Mutating a minibinder against a bS18 alanine N-acetyltransferase

The starting design is a 65-residue minibinder whose two helices and connecting loop all lie against its target, the [ribosomal protein bS18]-alanine N-acetyltransferase from Eubacteriales. Every structure and binding effect described here is computed, and none is an experimental measurement.

Target sequence: MIYRRMTTDDIDGVYEVELSAFEDPWSYSALRGELKNKLSRYIVAEDDDGRIVGYVGAWYILDEAHITNVAVHKEFRGKKIGNGLIEALIAMCDKDKIASITLEVRAGNFVAQGLYKKYGFLAGGVRKEYYSNNREDAIIMWKQLREVF

Starting design: SKEEQIAALRREIDELNVAFAAFLRGFKESGKFLTDEDIKEIEDVHKVYKAAKRAAEKAIKELEQ

The two are predicted to dock like this:
């Protein structure tokens, strides 16, 4: 399993993961537009056959990374690919001198919350009725990489 | 009390984090290309929210000494 920066050649593979992972996926054109976004930083998980099996993306806003999506293809779950994606994102953020990383996660998604807590994310707020599909609350989580002055 | 003041400041930080996340969601949900003007607005709003958050964090530290 290789964790590396996403390129335009990866768009079809990432779109397949998107369709597998979400009931309300980004459109192909929105995904393509996201790669042109100056704030965006994306990492893909590539298996030994060259297949894209997961991805993580964030926006760099000054010294903060705001995760946009974390996804693993449904057929490749349970193989610690989510762990590898988060580790790679943290390493990239640290190399780029990012001070903190934040995300939103569904209040009922205890597996994802457990994963983020393992990597030092702490809960720091609730946004009521954030998810439009079922009006589920979002938990805001933060990881500090270095002290803020 | 000192404990009540710290609790109020922590709630303020949480509210600032939630408000900034809400502001960003409008840009994320559109799926649109971010213009240079969009990026500037995001960074300007981030600076304001970060300054307020840092002030609250500093006040908490002063109360905890």
């Amino acid at each position: 399993m290789i964790y590396r920066r996403m390129t335009t050649d990866d768009i079809d593979g990432v779109y397949e993961v998107e369709l597998s992972a979400f009931e309300d996926p980004w459109s192909y054109s929105a995904l393509r537009g996201e790669l042109k976004n100056k704030l965006s930083r994306y990492i893909v998980a590539e298996d030994d056959d060259g297949r894209i099996v997961g991805y993580v993306g964030a926006w760099y806003i000054l010294d903060e990374a705001h995760i946009t999506n974390v996804a693993v293809h449904k057929e490749f779950r349970g193989k610690k690919i989510g762990n590898g994606l988060i580790e790679a994102l943290i390493a990239m953020c640290d190399k780029d001198k990012i001070a903190s990383i934040t995300l939103e996660v569904r209040a009922g998604n205890f597996v994802a919350q457990g994963l983020y807590k393992k990597y030092g994310f702490l809960a720091g707020g609730v946004r009521k009725e954030y998810y439009s599909n079922n009006r589920e609350d979002a938990i805001i989580m933060w990881k500090q990489l270095r002290e803020v002055f | 009390s000192k404990e009540e003041q710290i609790a109020a400041l922590r709630r303020e930080i949480d509210e600032l984090n939630v408000a900034f996340a809400a502001f960003l969601r409008g840009f994320k949900e559109s799926g649109k290309f971010l213009t240079d003007e969009d990026i500037k607005e995001i960074e300007d709003v981030h600076k304001v929210y970060k300054a307020a958050k840092r002030a609250a964090e500093k006040a908490i530290k002063e109360l905890e000494q």

The binder's first helix runs from the target's Gly125 and Trp142 past Ile61 and His66 to Trp59. Its loop rests by the target's Lys36, Asn37 and Leu39, and its second helix returns over the target's Ile61 and Leu62 toward the acidic Asp63 and Glu64. Each design is compared with the parent sequence, meaning the best one so far.

1. What does tyrosine in place of Ala22 do in the binder's first helix? The design ranks about level with the parent sequence, which stays. Alanine touches the target's Arg127, and tyrosine keeps that contact while reaching Tyr130 as well. Covering more of the target does not by itself improve a prediction.

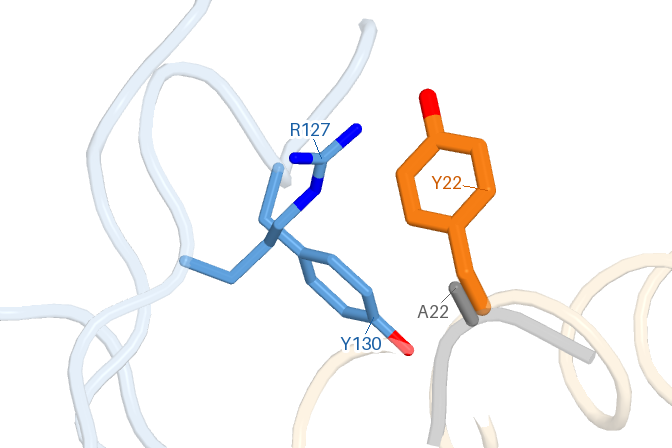
Tyrosine (orange) in place of the binder's Ala22 (gray), with the target's Arg127 and Tyr130 in blue. Throughout, dashed lines are the polar contacts of just the one model drawn; the text follows the consensus of the predictions, so the two can differ.

2. How does the loop respond to serine in place of Leu34? This mutation is predicted to diminish binding and is dropped. Leucine nestles against the target's Asn37, Leu39 and Trp59, whereas serine cannot be placed reliably. A small polar side chain probably gives up useful nonpolar packing.

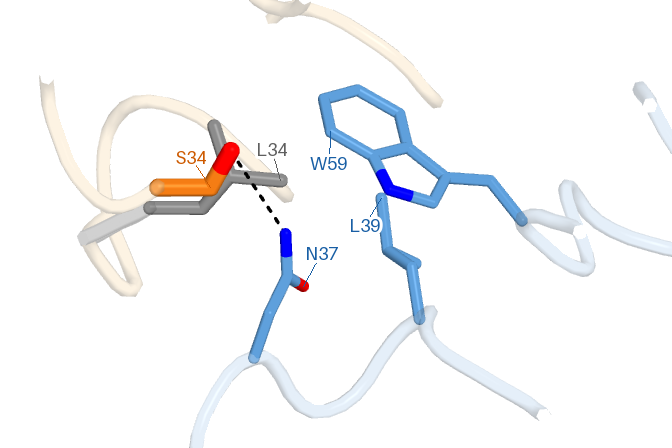
Serine in place of the binder's Leu34, with the target's Asn37, Leu39 and Trp59.

3. What about valine in place of Phe27 in the first helix, together with histidine in place of Leu34? Predicted binding hardly moves, and neither is kept. Valine still meets the target's Trp59, while histidine leaves leucine's three partners for the target's Gly33. Elsewhere, the binder's Phe33 gains contact with Trp59, and its Lys28 loses a salt bridge to the target's Glu104. Phe33 may be covering for the missing leucine, but the two mutations' effects cannot be separated.

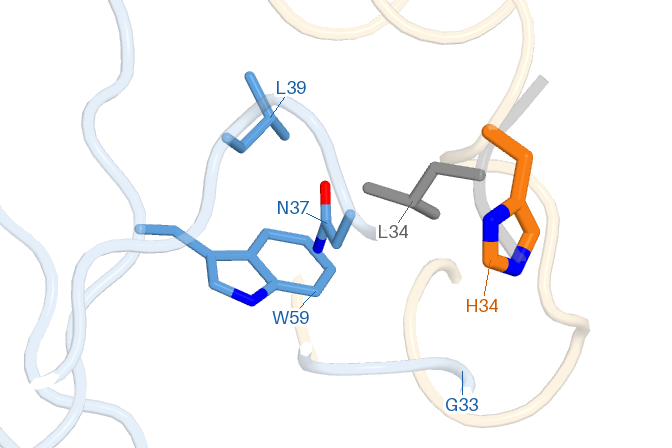
Histidine in place of the binder's Leu34, with the target's Gly33, Asn37, Leu39 and Trp59.

4. What follows from aspartate in place of Asn17 in the first helix? It is predicted to boost binding, and this design becomes the parent sequence. Asparagine simply rests against the target's Trp142, while aspartate, nearly the same size, adds a hydrogen bond to it. A carboxylate is a good acceptor for tryptophan's ring NH, which plausibly explains the gain.

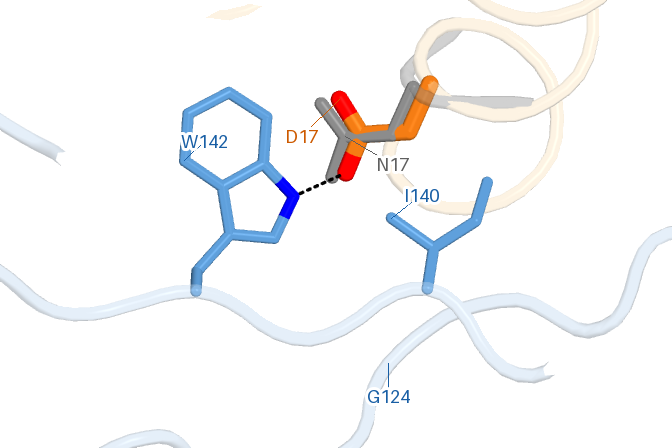
Aspartate in place of the binder's Asn17, with the target's Gly124, Ile140 and Trp142.

5. Does tyrosine in place of Leu34 suit the loop? The design ranks far worse, so leucine stays. Tyrosine still touches the target's Asn37 and Trp59 but misses Leu39. The binder's Ala21 and Ile42 pick up the target's Glu104 and Leu39 respectively, and its Glu43 loses the target's Leu62. The long, flat ring may fit poorly where branched leucine sits, though these shifts do not fully explain so large a loss.

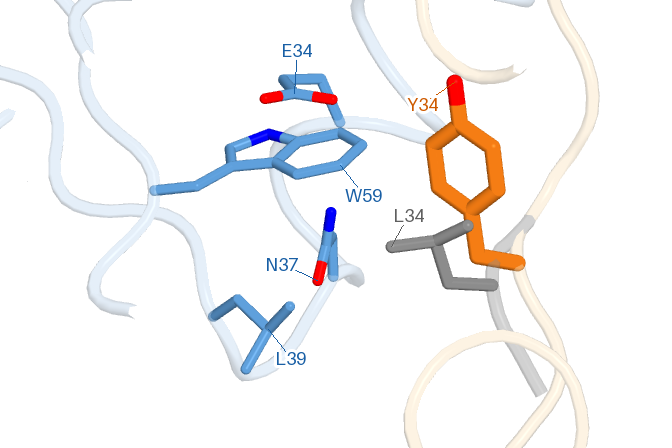
Tyrosine in place of the binder's Leu34, with the target's Glu34, Asn37, Leu39 and Trp59.

6. What happens in the second helix with isoleucine in place of Lys50 and asparagine in place of Lys53? The pair is expected to hurt badly and is discarded. Lys50 forms salt bridges with the target's Asp63 and Glu64, while Lys53 only grazes its Trp142. The positions of both new side chains are uncertain. Losing the charge pairing is a likely cause, although this design cannot assign blame to either mutation.

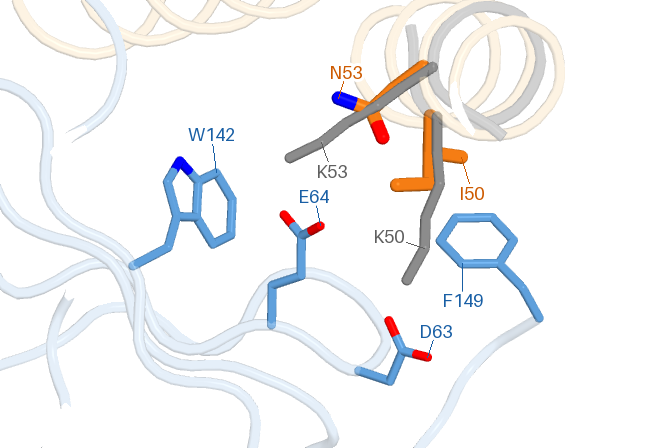
Isoleucine and asparagine in place of the binder's Lys50 and Lys53, with the target's Asp63, Glu64, Trp142 and Phe149.

7. How does valine in place of Phe33 fare in the loop? It ranks better and joins Asp17 in the parent sequence. Phenylalanine leans on the target's Lys36, whereas valine meets both Lys36 and Gly33. Glycine leaves the surface of the target's helix exposed, and a compact side chain may settle there more closely than a ring.

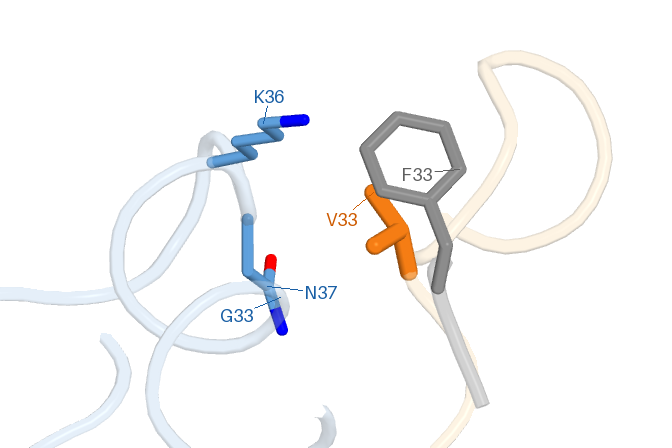
Valine in place of the binder's Phe33, with the target's Gly33, Lys36 and Asn37.

8. What is the effect of alanine in place of His46 in the second helix? The ranking is essentially unchanged, and histidine stays. It lies against the target's Ile61, Leu62 and Glu64 and hydrogen-bonds to the last, while alanine retains only Leu62. The contacts do not explain why losing so much costs so little.

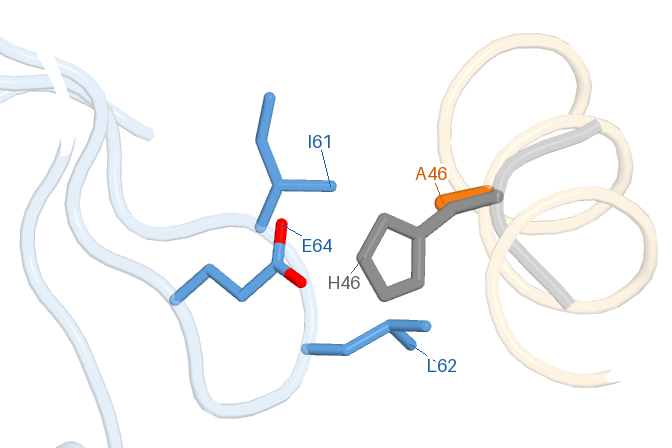
Alanine in place of the binder's His46, with the target's Ile61, Leu62 and Glu64.

9. And serine in place of Lys53, further along that helix? This is expected neither to help nor to hurt, and it is not carried forward. Lysine's glancing touch on the target's Trp142 disappears, and serine finds no lasting partner. That tolerance points toward Lys50 as the important loss in design 6, though serine is not the asparagine tried there.

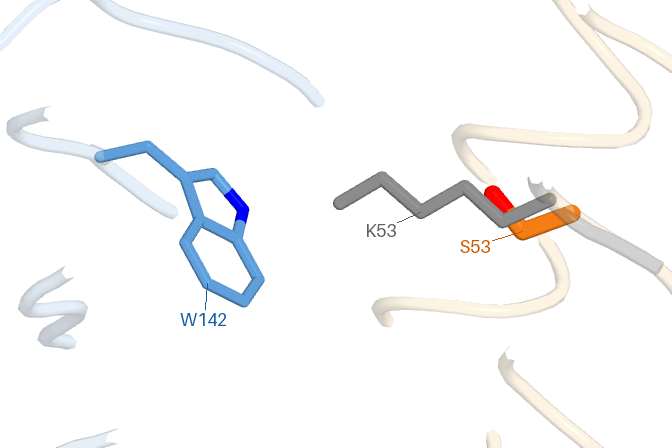
Serine in place of the binder's Lys53, with the target's Trp142.

10. What comes of isoleucine in place of Lys28 and tyrosine in place of Glu43, one in each helix? Together they are expected to help, and both enter the parent sequence. Lysine touches only the target's Trp59 at this stage, while isoleucine reaches Trp26, Trp59 and Thr68, a setting suited to a nonpolar side chain. Position 43 moves from the target's Leu62 to Ile61, and the binder's His46 and Lys47 also leave Leu62. Meanwhile the binder's Arg25 escapes the like charge of the target's Arg127 and hydrogen-bonds to the backbone of Ile67 and Thr68, and the binder's Ala22 gains contact with Arg127. Either mutation, or the rearrangement around them, could supply the benefit.

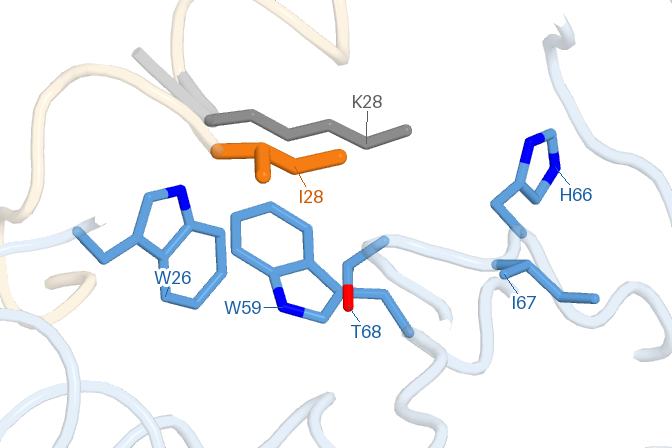
Isoleucine in place of the binder's Lys28, with the target's Trp26, Trp59, His66, Ile67 and Thr68.

11. What does glutamate in place of Ile28 bring? It is predicted to diminish binding sharply, so isoleucine remains. Glutamate keeps the target's Trp59 and Thr68 but loses Trp26, and the binder's Arg25 loses its hydrogen bonds to the target's backbone. Partly burying a negative charge beside tryptophan is probably costly, and disturbing Arg25 may add to the penalty.

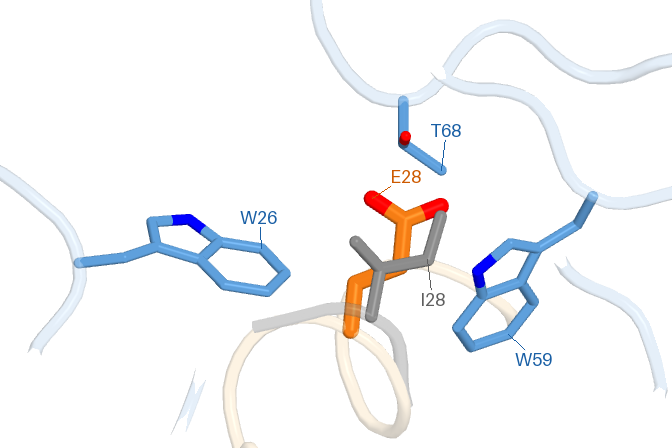
Glutamate in place of the binder's Ile28, with the target's Trp26, Trp59 and Thr68.

12. How about glutamine in place of the binder's own Glu64, at the end of the second helix? The design ranks about the same, and the parent sequence stands. Neither side chain stays in touch with the target, so removing the charge presumably leaves the interface undisturbed.

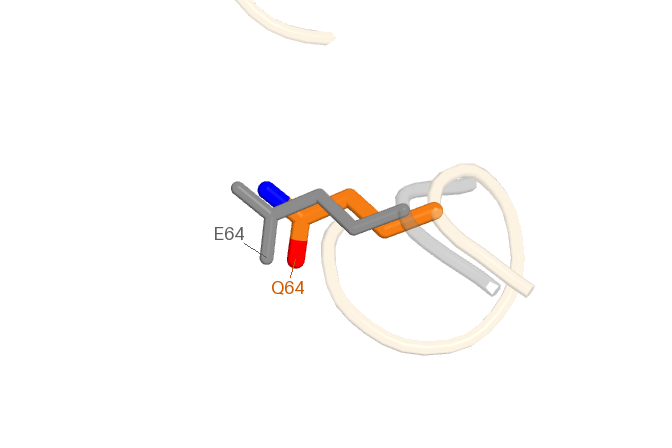
Glutamine in place of the binder's Glu64, with no target residue near enough to show.

13. Where does methionine in place of Arg25 leave the design? It ranks worse, and arginine is retained. From the first helix, arginine hydrogen-bonds to the target's Tyr130 and the backbone of Ile67 and Thr68, lies along Thr68 and Tyr130, and forms a salt bridge with Glu104. Methionine keeps only the packing against Tyr130. It offers length without charge or hydrogen-bond donors, which this polar site appears to favor.

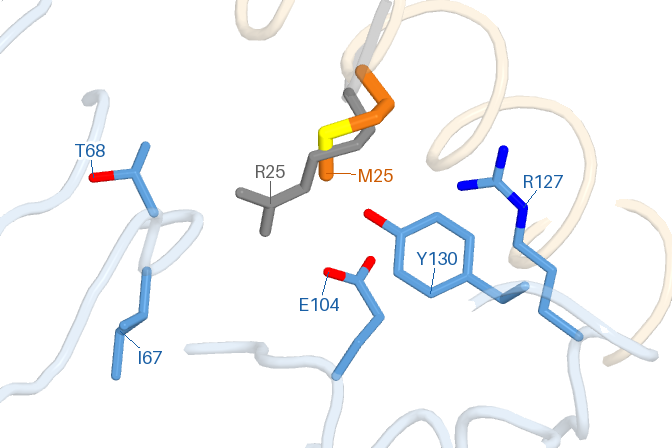
Methionine in place of the binder's Arg25, with the target's Ile67, Thr68, Glu104, Arg127 and Tyr130.

14. What if two starting residues return, asparagine in place of Asp17 and phenylalanine in place of Val33? A large drop in binding is predicted, and neither is kept. Asparagine touches the target's Trp142 without the hydrogen bond, and phenylalanine holds neither of valine's partners, the target's Gly33 and Lys36. The binder's His46 regains the target's Leu62, and its Lys50 again pairs with Asp63, apparently without making up the difference. The result agrees with the separate gains in designs 4 and 7.

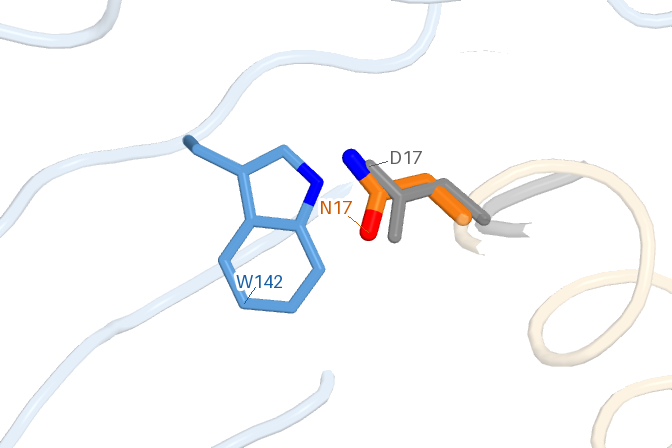
Asparagine in place of the binder's Asp17, with the target's Trp142.

15. How does asparagine in place of Asp17 combine with methionine in place of Arg25? This design ranks far worse and is set aside. Position 17 loses its hydrogen bond to the target's Trp142, methionine touches only the target's Tyr130, and the binder's Ala22 parts from Arg127. Because the fall exceeds that from methionine alone, Asp17 seems to make a contribution of its own.

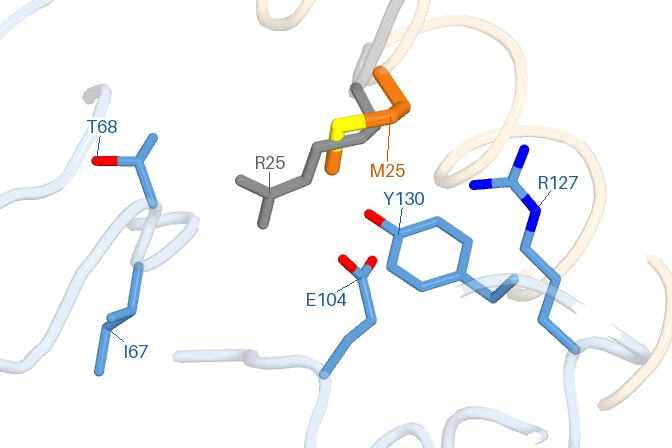
Methionine in place of the binder's Arg25, shown among the target's Ile67, Thr68, Glu104, Arg127 and Tyr130.

16. What does the first helix make of glutamate in place of Ala19? Predicted binding holds steady, and the parent sequence keeps its alanine. Neither residue makes a persistent contact with the target, so the added charge probably just faces solvent.

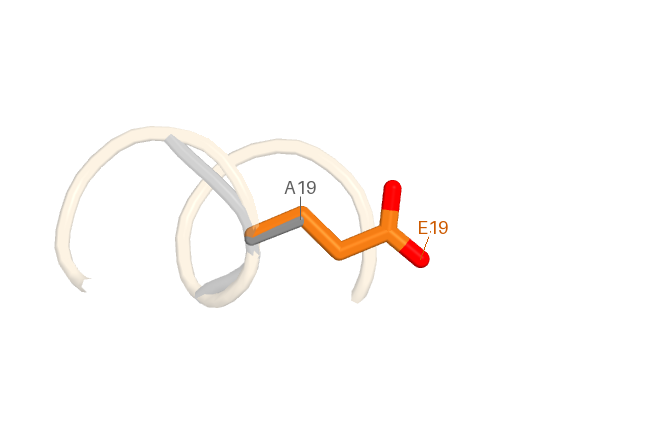
Glutamate in place of the binder's Ala19, with no target residue near enough to show.

The best overall is design 10, which carries Asp17, Ile28, Val33 and Tyr43. It ranks far better than the starting design, and its interface is predicted with confidence.

Final design: SKEEQIAALRREIDELDVAFAAFLRGFIESGKVLTDEDIKEIYDVHKVYKAAKRAAEKAIKELEQ

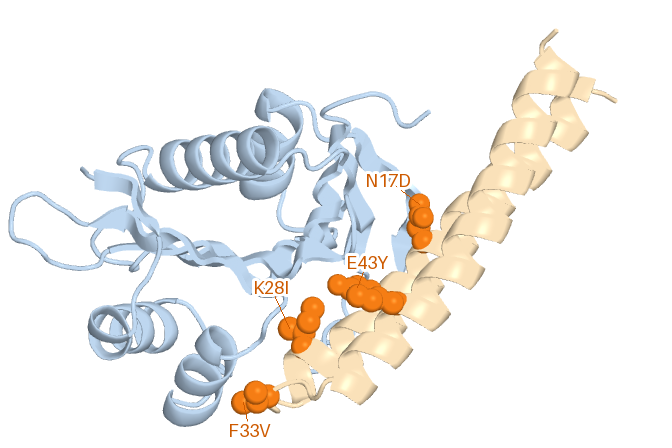
The whole final complex, with the target pale blue, the binder pale orange and the side chains that differ from the start as orange spheres.

What, then, does this target want? In the binder's first helix, the predictions favor aspartate at 17 to accept a hydrogen bond from the target's Trp142, and arginine at 25 to engage its Glu104, Tyr130 and the backbone of Ile67 and Thr68. At 28 they favor nonpolar isoleucine against the target's Trp26 and Trp59, although its gain is seen only alongside Tyr43. The binder's Val18, Phe20, Leu24, Ile39 and Ile42 supply further modelled packing, untested by mutation.

In the loop, the predictions favor compact valine at 33 and leucine at 34, where histidine is tolerated in one paired design. In the second helix they probably favor a positive charge at 50, facing the target's Glu64. Binder positions 19, 22, 46, 53 and 64 appear indifferent to the single mutations tried. The choices predicted to be worth avoiding are glutamate at 28, methionine at 25, serine or tyrosine at 34, replacing Lys50 and Lys53 together with isoleucine and asparagine, and returning to asparagine at 17 or phenylalanine at 33.